Redesigning a minibinder against histidinol-phosphatase

The target was histidinol-phosphatase from Bacillota: MIDYHMHLENGPLTLEWLERFWQIAEKRGITEIGITEHCHKFREFYPMFKHLTRGEGSYQFMRDWIAEDFKINLDQYIELLLSARSQRIPVKIGLELDYLPGTESFAQKLISQYPFDFVLGSVHVIDKWGFDYAPEVWDNQDTDQAYRGYYEVLSSAVDSGLFDIAAHFDLIKVFGHRTDTRFTDHVCQILEKMARNQLSLELSSAGLRKPVGEIYPADWILQRAGELEIPITFASDAHYPEDVGADFDQLLKAANRCGVSVYSIYSNRMRTTKAIEFDSASS

The starting design was a 63-residue minibinder: MDEEAEEIAKFLAGFSIRELEIMLRALNRLPNDGPSYFSSDEDFRLFIKIARKELKKKKKKEE

This is the structural model for those sequences.
Amino acid sequence: MIDYHMHLENGPLTLEWLERFWQIAEKRGITEIGITEHCHKFREFYPMFKHLTRGEGSYQFMRDWIAEDFKINLDQYIELLLSARSQRIPVKIGLELDYLPGTESFAQKLISQYPFDFVLGSVHVIDKWGFDYAPEVWDNQDTDQAYRGYYEVLSSAVDSGLFDIAAHFDLIKVFGHRTDTRFTDHVCQILEKMARNQLSLELSSAGLRKPVGEIYPADWILQRAGELEIPITFASDAHYPEDVGADFDQLLKAANRCGVSVYSIYSNRMRTTKAIEFDSASS
Amino acid sequence: MDEEAEEIAKFLAGFSIRELEIMLRALNRLPNDGPSYFSSDEDFRLFIKIARKELKKKKKKEE
Repeated sequence: MIDYHMHLENGPLTLEWLERFWQIAEKRGITEIGITEHCHKFREFYPMFKHLTRGEGSYQFMRDWIAEDFKINLDQYIELLLSARSQRIPVKIGLELDYLPGTESFAQKLISQYPFDFVLGSVHVIDKWGFDYAPEVWDNQDTDQAYRGYYEVLSSAVDSGLFDIAAHFDLIKVFGHRTDTRFTDHVCQILEKMARNQLSLELSSAGLRKPVGEIYPADWILQRAGELEIPITFASDAHYPEDVGADFDQLLKAANRCGVSVYSIYSNRMRTTKAIEFDSASS
Repeated sequence: MDEEAEEIAKFLAGFSIRELEIMLRALNRLPNDGPSYFSSDEDFRLFIKIARKELKKKKKKEE
């Protein structure tokens, strides 16, 4: 198994900190990890986020967040991951790219200059609203409108050509806000685009540690992805070593009950697939 | 506009020469035909002007 979603941001950008993530992964029978730092940690990505802090509809919490980010650079990050690889840590060079409409050419040009093995695409922002920042950012928001806006942005994201893996597909549910509308037509159309564009779907345990208390994506979405033969990647979204590979037994159960039998591995933006081992003797 | 320019300059003051060069290279080759995340060509040109000024300032300081 692999874990293709984790962040180093809560510690120093050092080999010792990364090694703690690998040590937990190894104990849990994970054979390779992908580090996928937020693009907004890198100073080179700042121009993509500029419009979120300005103009009509901007939020103070977004301005505050962006003022405190952008503290490292891509060279430091790449050098660390290559150093870890030279120490025989089975690490892939990944990125969690925020999809922001209108930034596609800039993001493409920047990403292409670095030896990424894969790129996650995430929707964290609808217009200028960072919907997953904290529960209280929902205090004056309409849930149906938020869900519609989220899937509209995600639909554009999966056509952008920027990334290889769609992260936490139904993240809009993160704080437990529900709609009566499932958005079934929107979701199915996005999954069909993903199949045509040869994207992989993240299967993430991170939601089990969020107020929603659920895997990303929900079973009905995962089942539709399986019917379209979309391969998955396993993900913890770990921000601390102890969360690497967390609840992956639940991810294996979800894949089995939803008819998903293959997972993706990446090298230099090239996908290959492997059969999922549904072995009850593992631990 | 002057307040916006000062805010941008303050933020970019913490960037290294290499970070500014990489950023500017990616910005200087962006197509203007599609959707833009800058609110106007004027906003784009202002950002580029400030970033180039910061880069020149840092290169001169290294001399």

The site was largely helical. On the target, Y46, P47, M48, F70 and F106 offered nonpolar surface, bordered by charged and polar residues such as R43, K50, R54, D75, K109 and Q113. The binder met it with its first two helices, a loop and part of its third helix. Nothing was measured in a lab, so every structure and outcome here was computed.

Round one was R29→K + Y37→Q, which appeared to leave the binder worse at binding in the model. Binder loop residue Y37 had rested against target P47, M48, G102, T103 and F106, while R29 only grazed target K109. The variant could not be placed reliably. Losing the ring was a plausible cause, but the replacements were not separated.

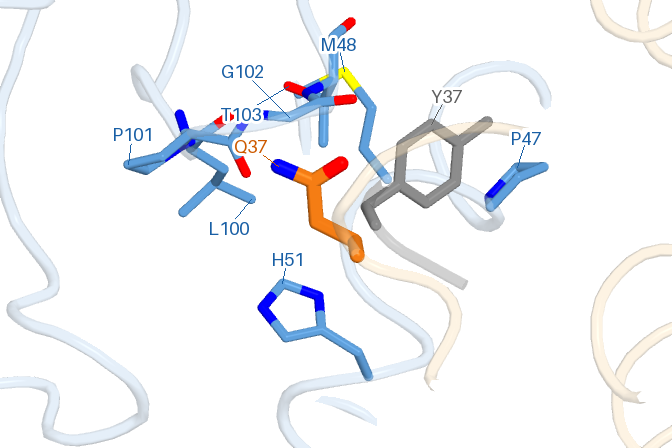
Y37→Q near target P47, M48 and T103, with the old side chain gray, the new one orange and target residues blue. Throughout, dashed lines are the polar contacts of just the one model drawn; the description keeps to bonds found in a majority of the models.

In round two, F11→Y compromised predicted affinity. F11, in the binder's first helix, had lain against target Y46 and F70, and the tyrosine version had no dependable pose. Only a hydroxyl was added, which suggested that this aromatic patch had little room or no partner for a polar tip.

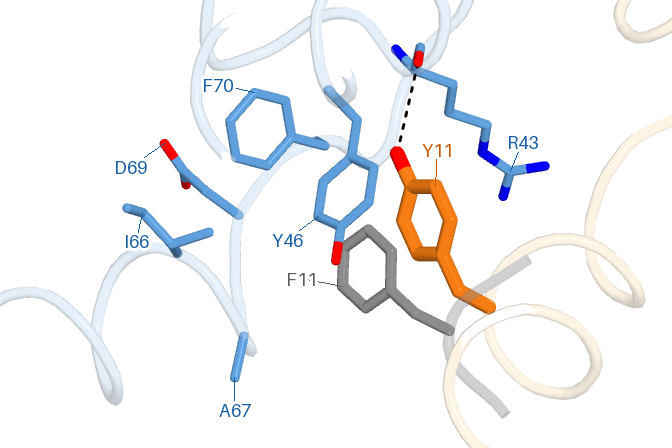
F11→Y beside target R43, Y46 and F70.

Round three made L12→M, by the model's reckoning a weaker binder than the parent sequence. This first-helix leucine had made no consistent contact with the target, so the contacts did not explain the result, or why the variant's placement became uncertain.

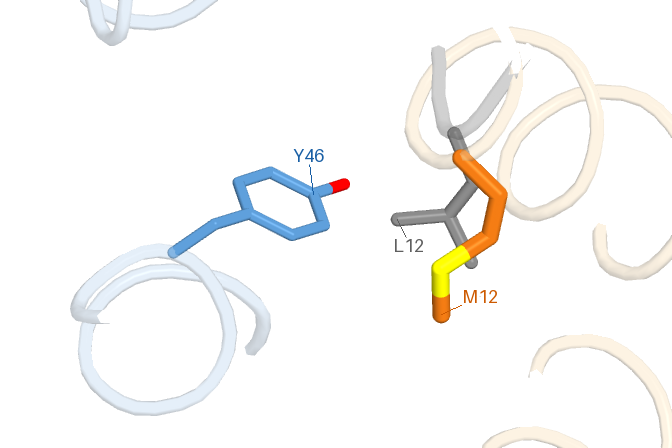
L12→M near target Y46.

With R25→L + A26→F + L27→V + F47→Y installed in round four, the binder was expected to be inferior. In its second helix, R25 had hydrogen-bonded to target Q113, A26 had sat against F106, and L27 against P47 and F106. Its third-helix F47 had covered target Y46, P47 and K50. No clear pose emerged. A ring in place of alanine may have crowded the interface, though any of the replacements could have contributed.

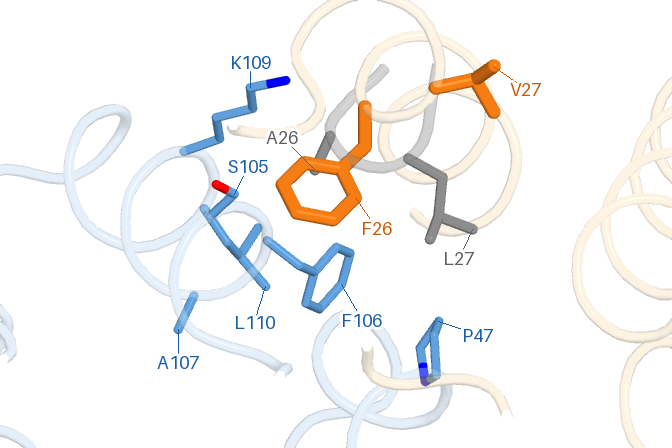
A26→F and L27→V near target P47, F106 and L110.

Round five tried R25→F alone, and the binder was predicted to bind far more readily. The arginine's hydrogen bond to target Q113 gave way to a ring lying against that same residue. A flat, neutral side chain probably buried more surface, and it removed a positive charge near target K109. This variant became the parent sequence.

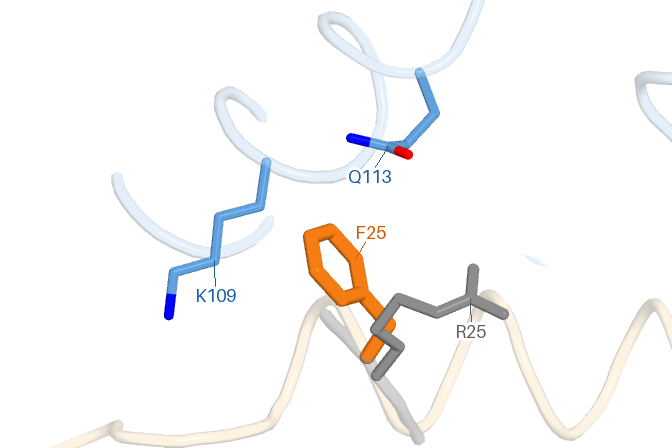
R25→F beside target K109 and Q113.

In round six, D43→L appeared to leave the binder much worse at binding in the model, and no reliable complex formed. This third-helix aspartate had held no stable target contact, so there was no direct explanation. It did lie near target K50 and R54, where a negative charge may have helped from a distance.

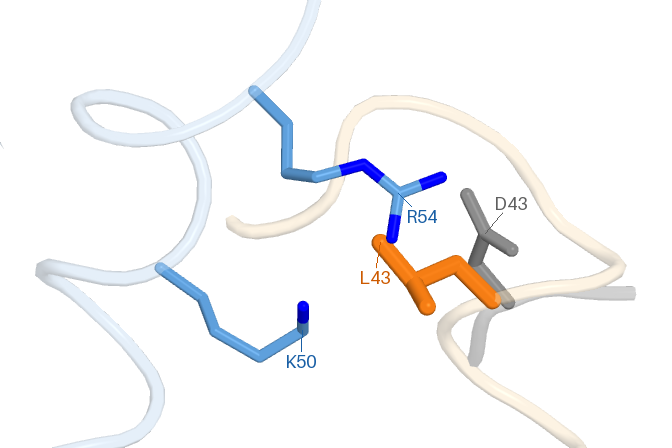
D43→L near target K50 and R54.

Round seven, I22→T + R29→G + S36→A + S39→P, boosted predicted affinity. In the binder's second helix, T22 kept the isoleucine's contacts with target E44 and Y114. The loop positions stayed marginal, G29 brushing target K109 and A36 brushing H51 instead of P101 and G102. At the start of the third helix, where serine had hardly reached target R54, P39 nestled against K50, H51 and R54. Binder D43 also gained a salt bridge to target K50, while binder I8 and Y37 lost touch with K50 and F106, respectively. Proline suits a helix's first turn, but the gain belonged to the whole set, which was carried forward.

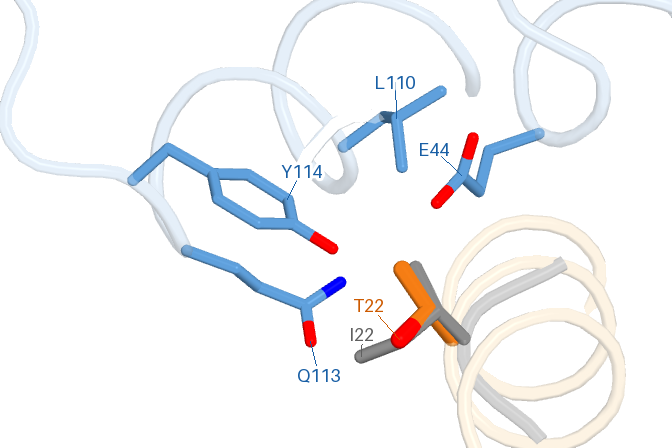
I22→T among target E44, L110, Q113 and Y114.

Round eight's E4→K + G14→A + A36→S + P39→N gave a far weaker binder by the model's reckoning, with no trustworthy pose. First-helix E4 had formed a salt bridge with target R54, and P39 had leaned on K50, H51 and R54, whereas G14 and A36 only skimmed the target. Reversing the charge and removing the proline were likely suspects, neither tested alone.

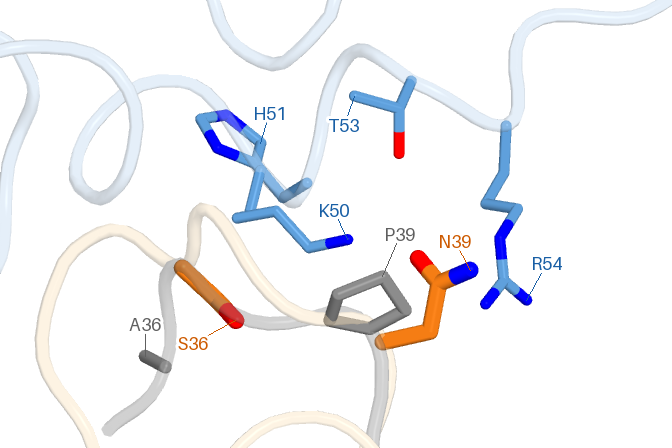
P39→N and A36→S near target K50, H51 and R54.

With F38→Y installed in round nine, the binder was expected to be markedly inferior. The loop phenylalanine had pressed against target P47 and K50, but tyrosine merely grazed R54. Its neighbor Y37 lost contact with target P47 and M48, along with a backbone hydrogen bond to H51. In this loop, the hydroxyl seemed to unseat both rings, and new contacts elsewhere did not compensate.

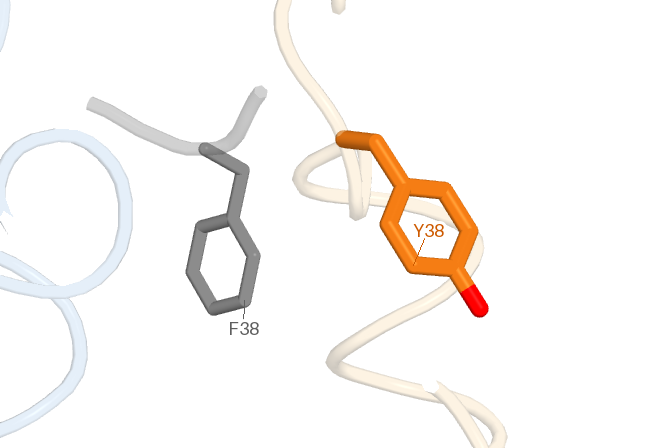
F38→Y, with no target residue close enough to be drawn.

Round ten brought F25→Y + N28→A + Y37→W + F38→I, and the binder was predicted to bind far less readily. F25 had lain on target Q113, N28 had made a backbone hydrogen bond to K109, and the rings at 37 and 38 had shared the surface around P47. The variant found no convincing pose, and no single replacement could be blamed.

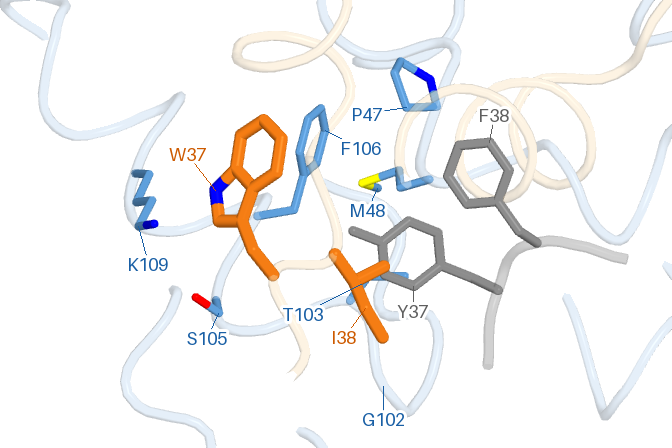
Y37→W and F38→I near target P47, M48 and F106.

In round eleven, F15→S appeared to leave the binder better at binding in the model. In the loop after the first helix, phenylalanine had rested on target R43, and serine now hydrogen-bonded to it. Binder F11 gained packing and a backbone hydrogen bond with R43 too, although some contacts elsewhere lapsed, including the salt bridge from binder D43 to target K50. A small polar residue apparently let the arginine settle against the helix end. This became the parent sequence.

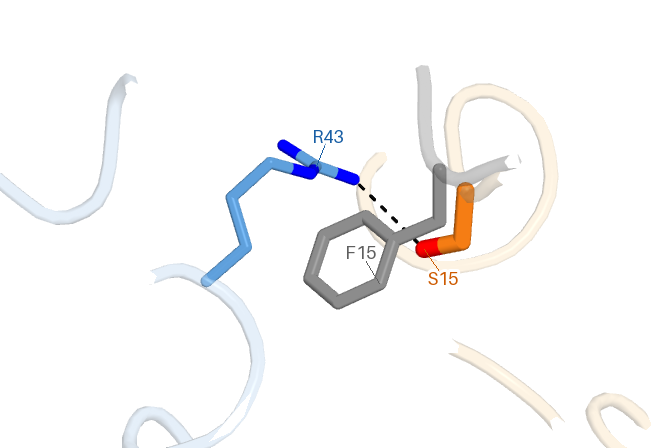
F15→S beside target R43.

Round twelve, I8→K + S15→T + A26→V + F38→Y, reduced predicted affinity. T15 kept the hydrogen bond to target R43, and V26 kept alanine's contacts with F106, K109 and L110. The losses lay around target K50: first-helix I8 had touched it, F38 had touched it and P47, and neither replacement held a lasting contact. Binder E4 lost its salt bridge to K50 as well. That region looked responsible, though the replacements came together.

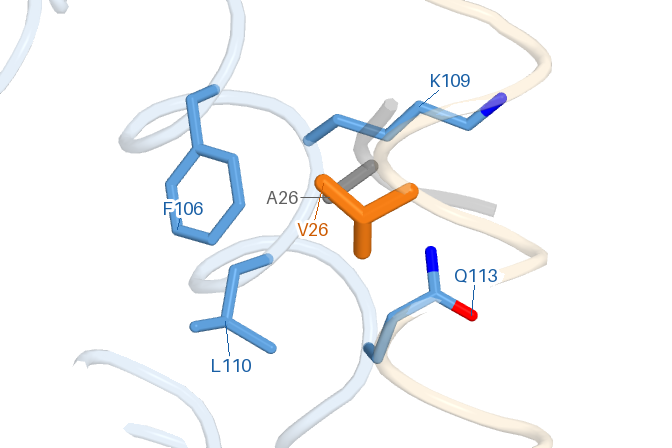
A26→V among target F106, K109 and L110.

Round thirteen's E4→R + L27→I was, by the model's reckoning, a much weaker binder, and could not be positioned with confidence. E4 had formed salt bridges with target K50 and R54, and L27 had rested on F106. As in round eight, a positive residue at position 4 may have been repelled, but it again came with another change.

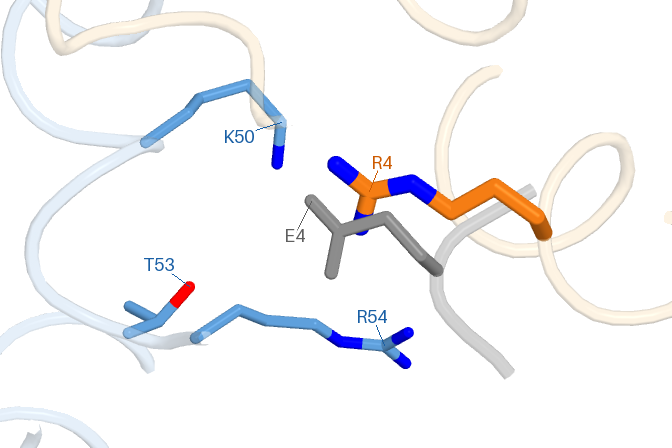
E4→R near target K50 and R54.

With Y37→E + F38→Y installed in round fourteen, the binder was expected to be superior. Y37 had spread across target P47, M48, H51, G102, T103 and F106, whereas glutamate made no regular contact. Y38 left F38's place on P47 and K50 for P101 and G102. Binder F44 now lay against target P47, M48, T103 and F106, much of Y37's former ground. The loop seemed to have rearranged, which might explain why F38→Y fared differently beside Y37. Both replacements were kept.

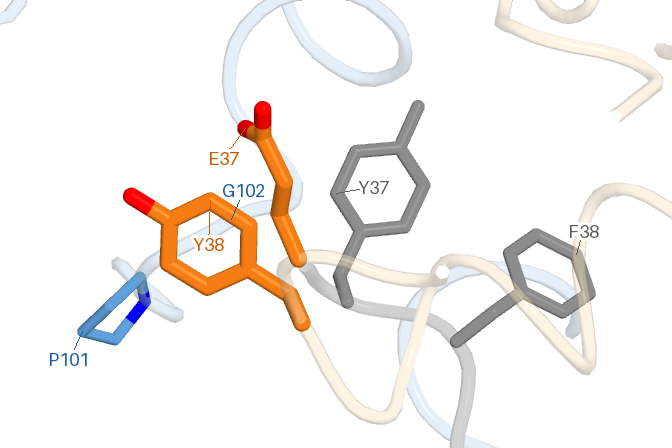
Y37→E and F38→Y near target P101 and G102.

That variant was the best overall, with a confidently modeled interface and far stronger predicted binding than the start. It carried F15→S + I22→T + R25→F + R29→G + S36→A + Y37→E + F38→Y + S39→P: MDEEAEEIAKFLAGSSIRELETMLFALNGLPNDGPAEYPSDEDFRLFIKIARKELKKKKKKEE

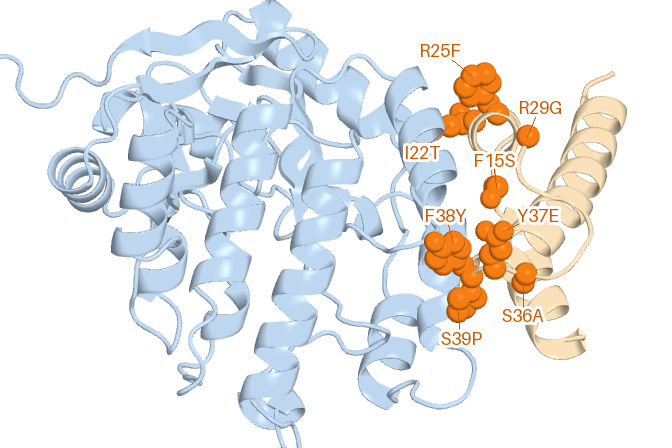
The final complex, with the target pale blue, the binder pale orange and side chains differing from the start as orange spheres.

Taken together, the predictions favored nonpolar cover for the target's central surface: binder F11 on Y46 and F70, F44 and F47 around P47, and A26 and L27 on F106. The clearest individual gains came from phenylalanine at binder position 25, against target Q113, and a small hydrogen-bonding serine at 15, against target R43. Around the edge, the best model paired acidic binder residues E4, E7, E42 and D43 with target K50 and R54, and set P39 against H51. It also matched binder E19 with target R43, and binder R18 with target D75.

The predictions argued against tyrosine at binder position 11, methionine at 12, leucine at 43 and, less certainly, a positive charge at 4. Positions 37 and 38 were best treated as a pair, since tyrosine at 38 was favored only alongside glutamate at 37.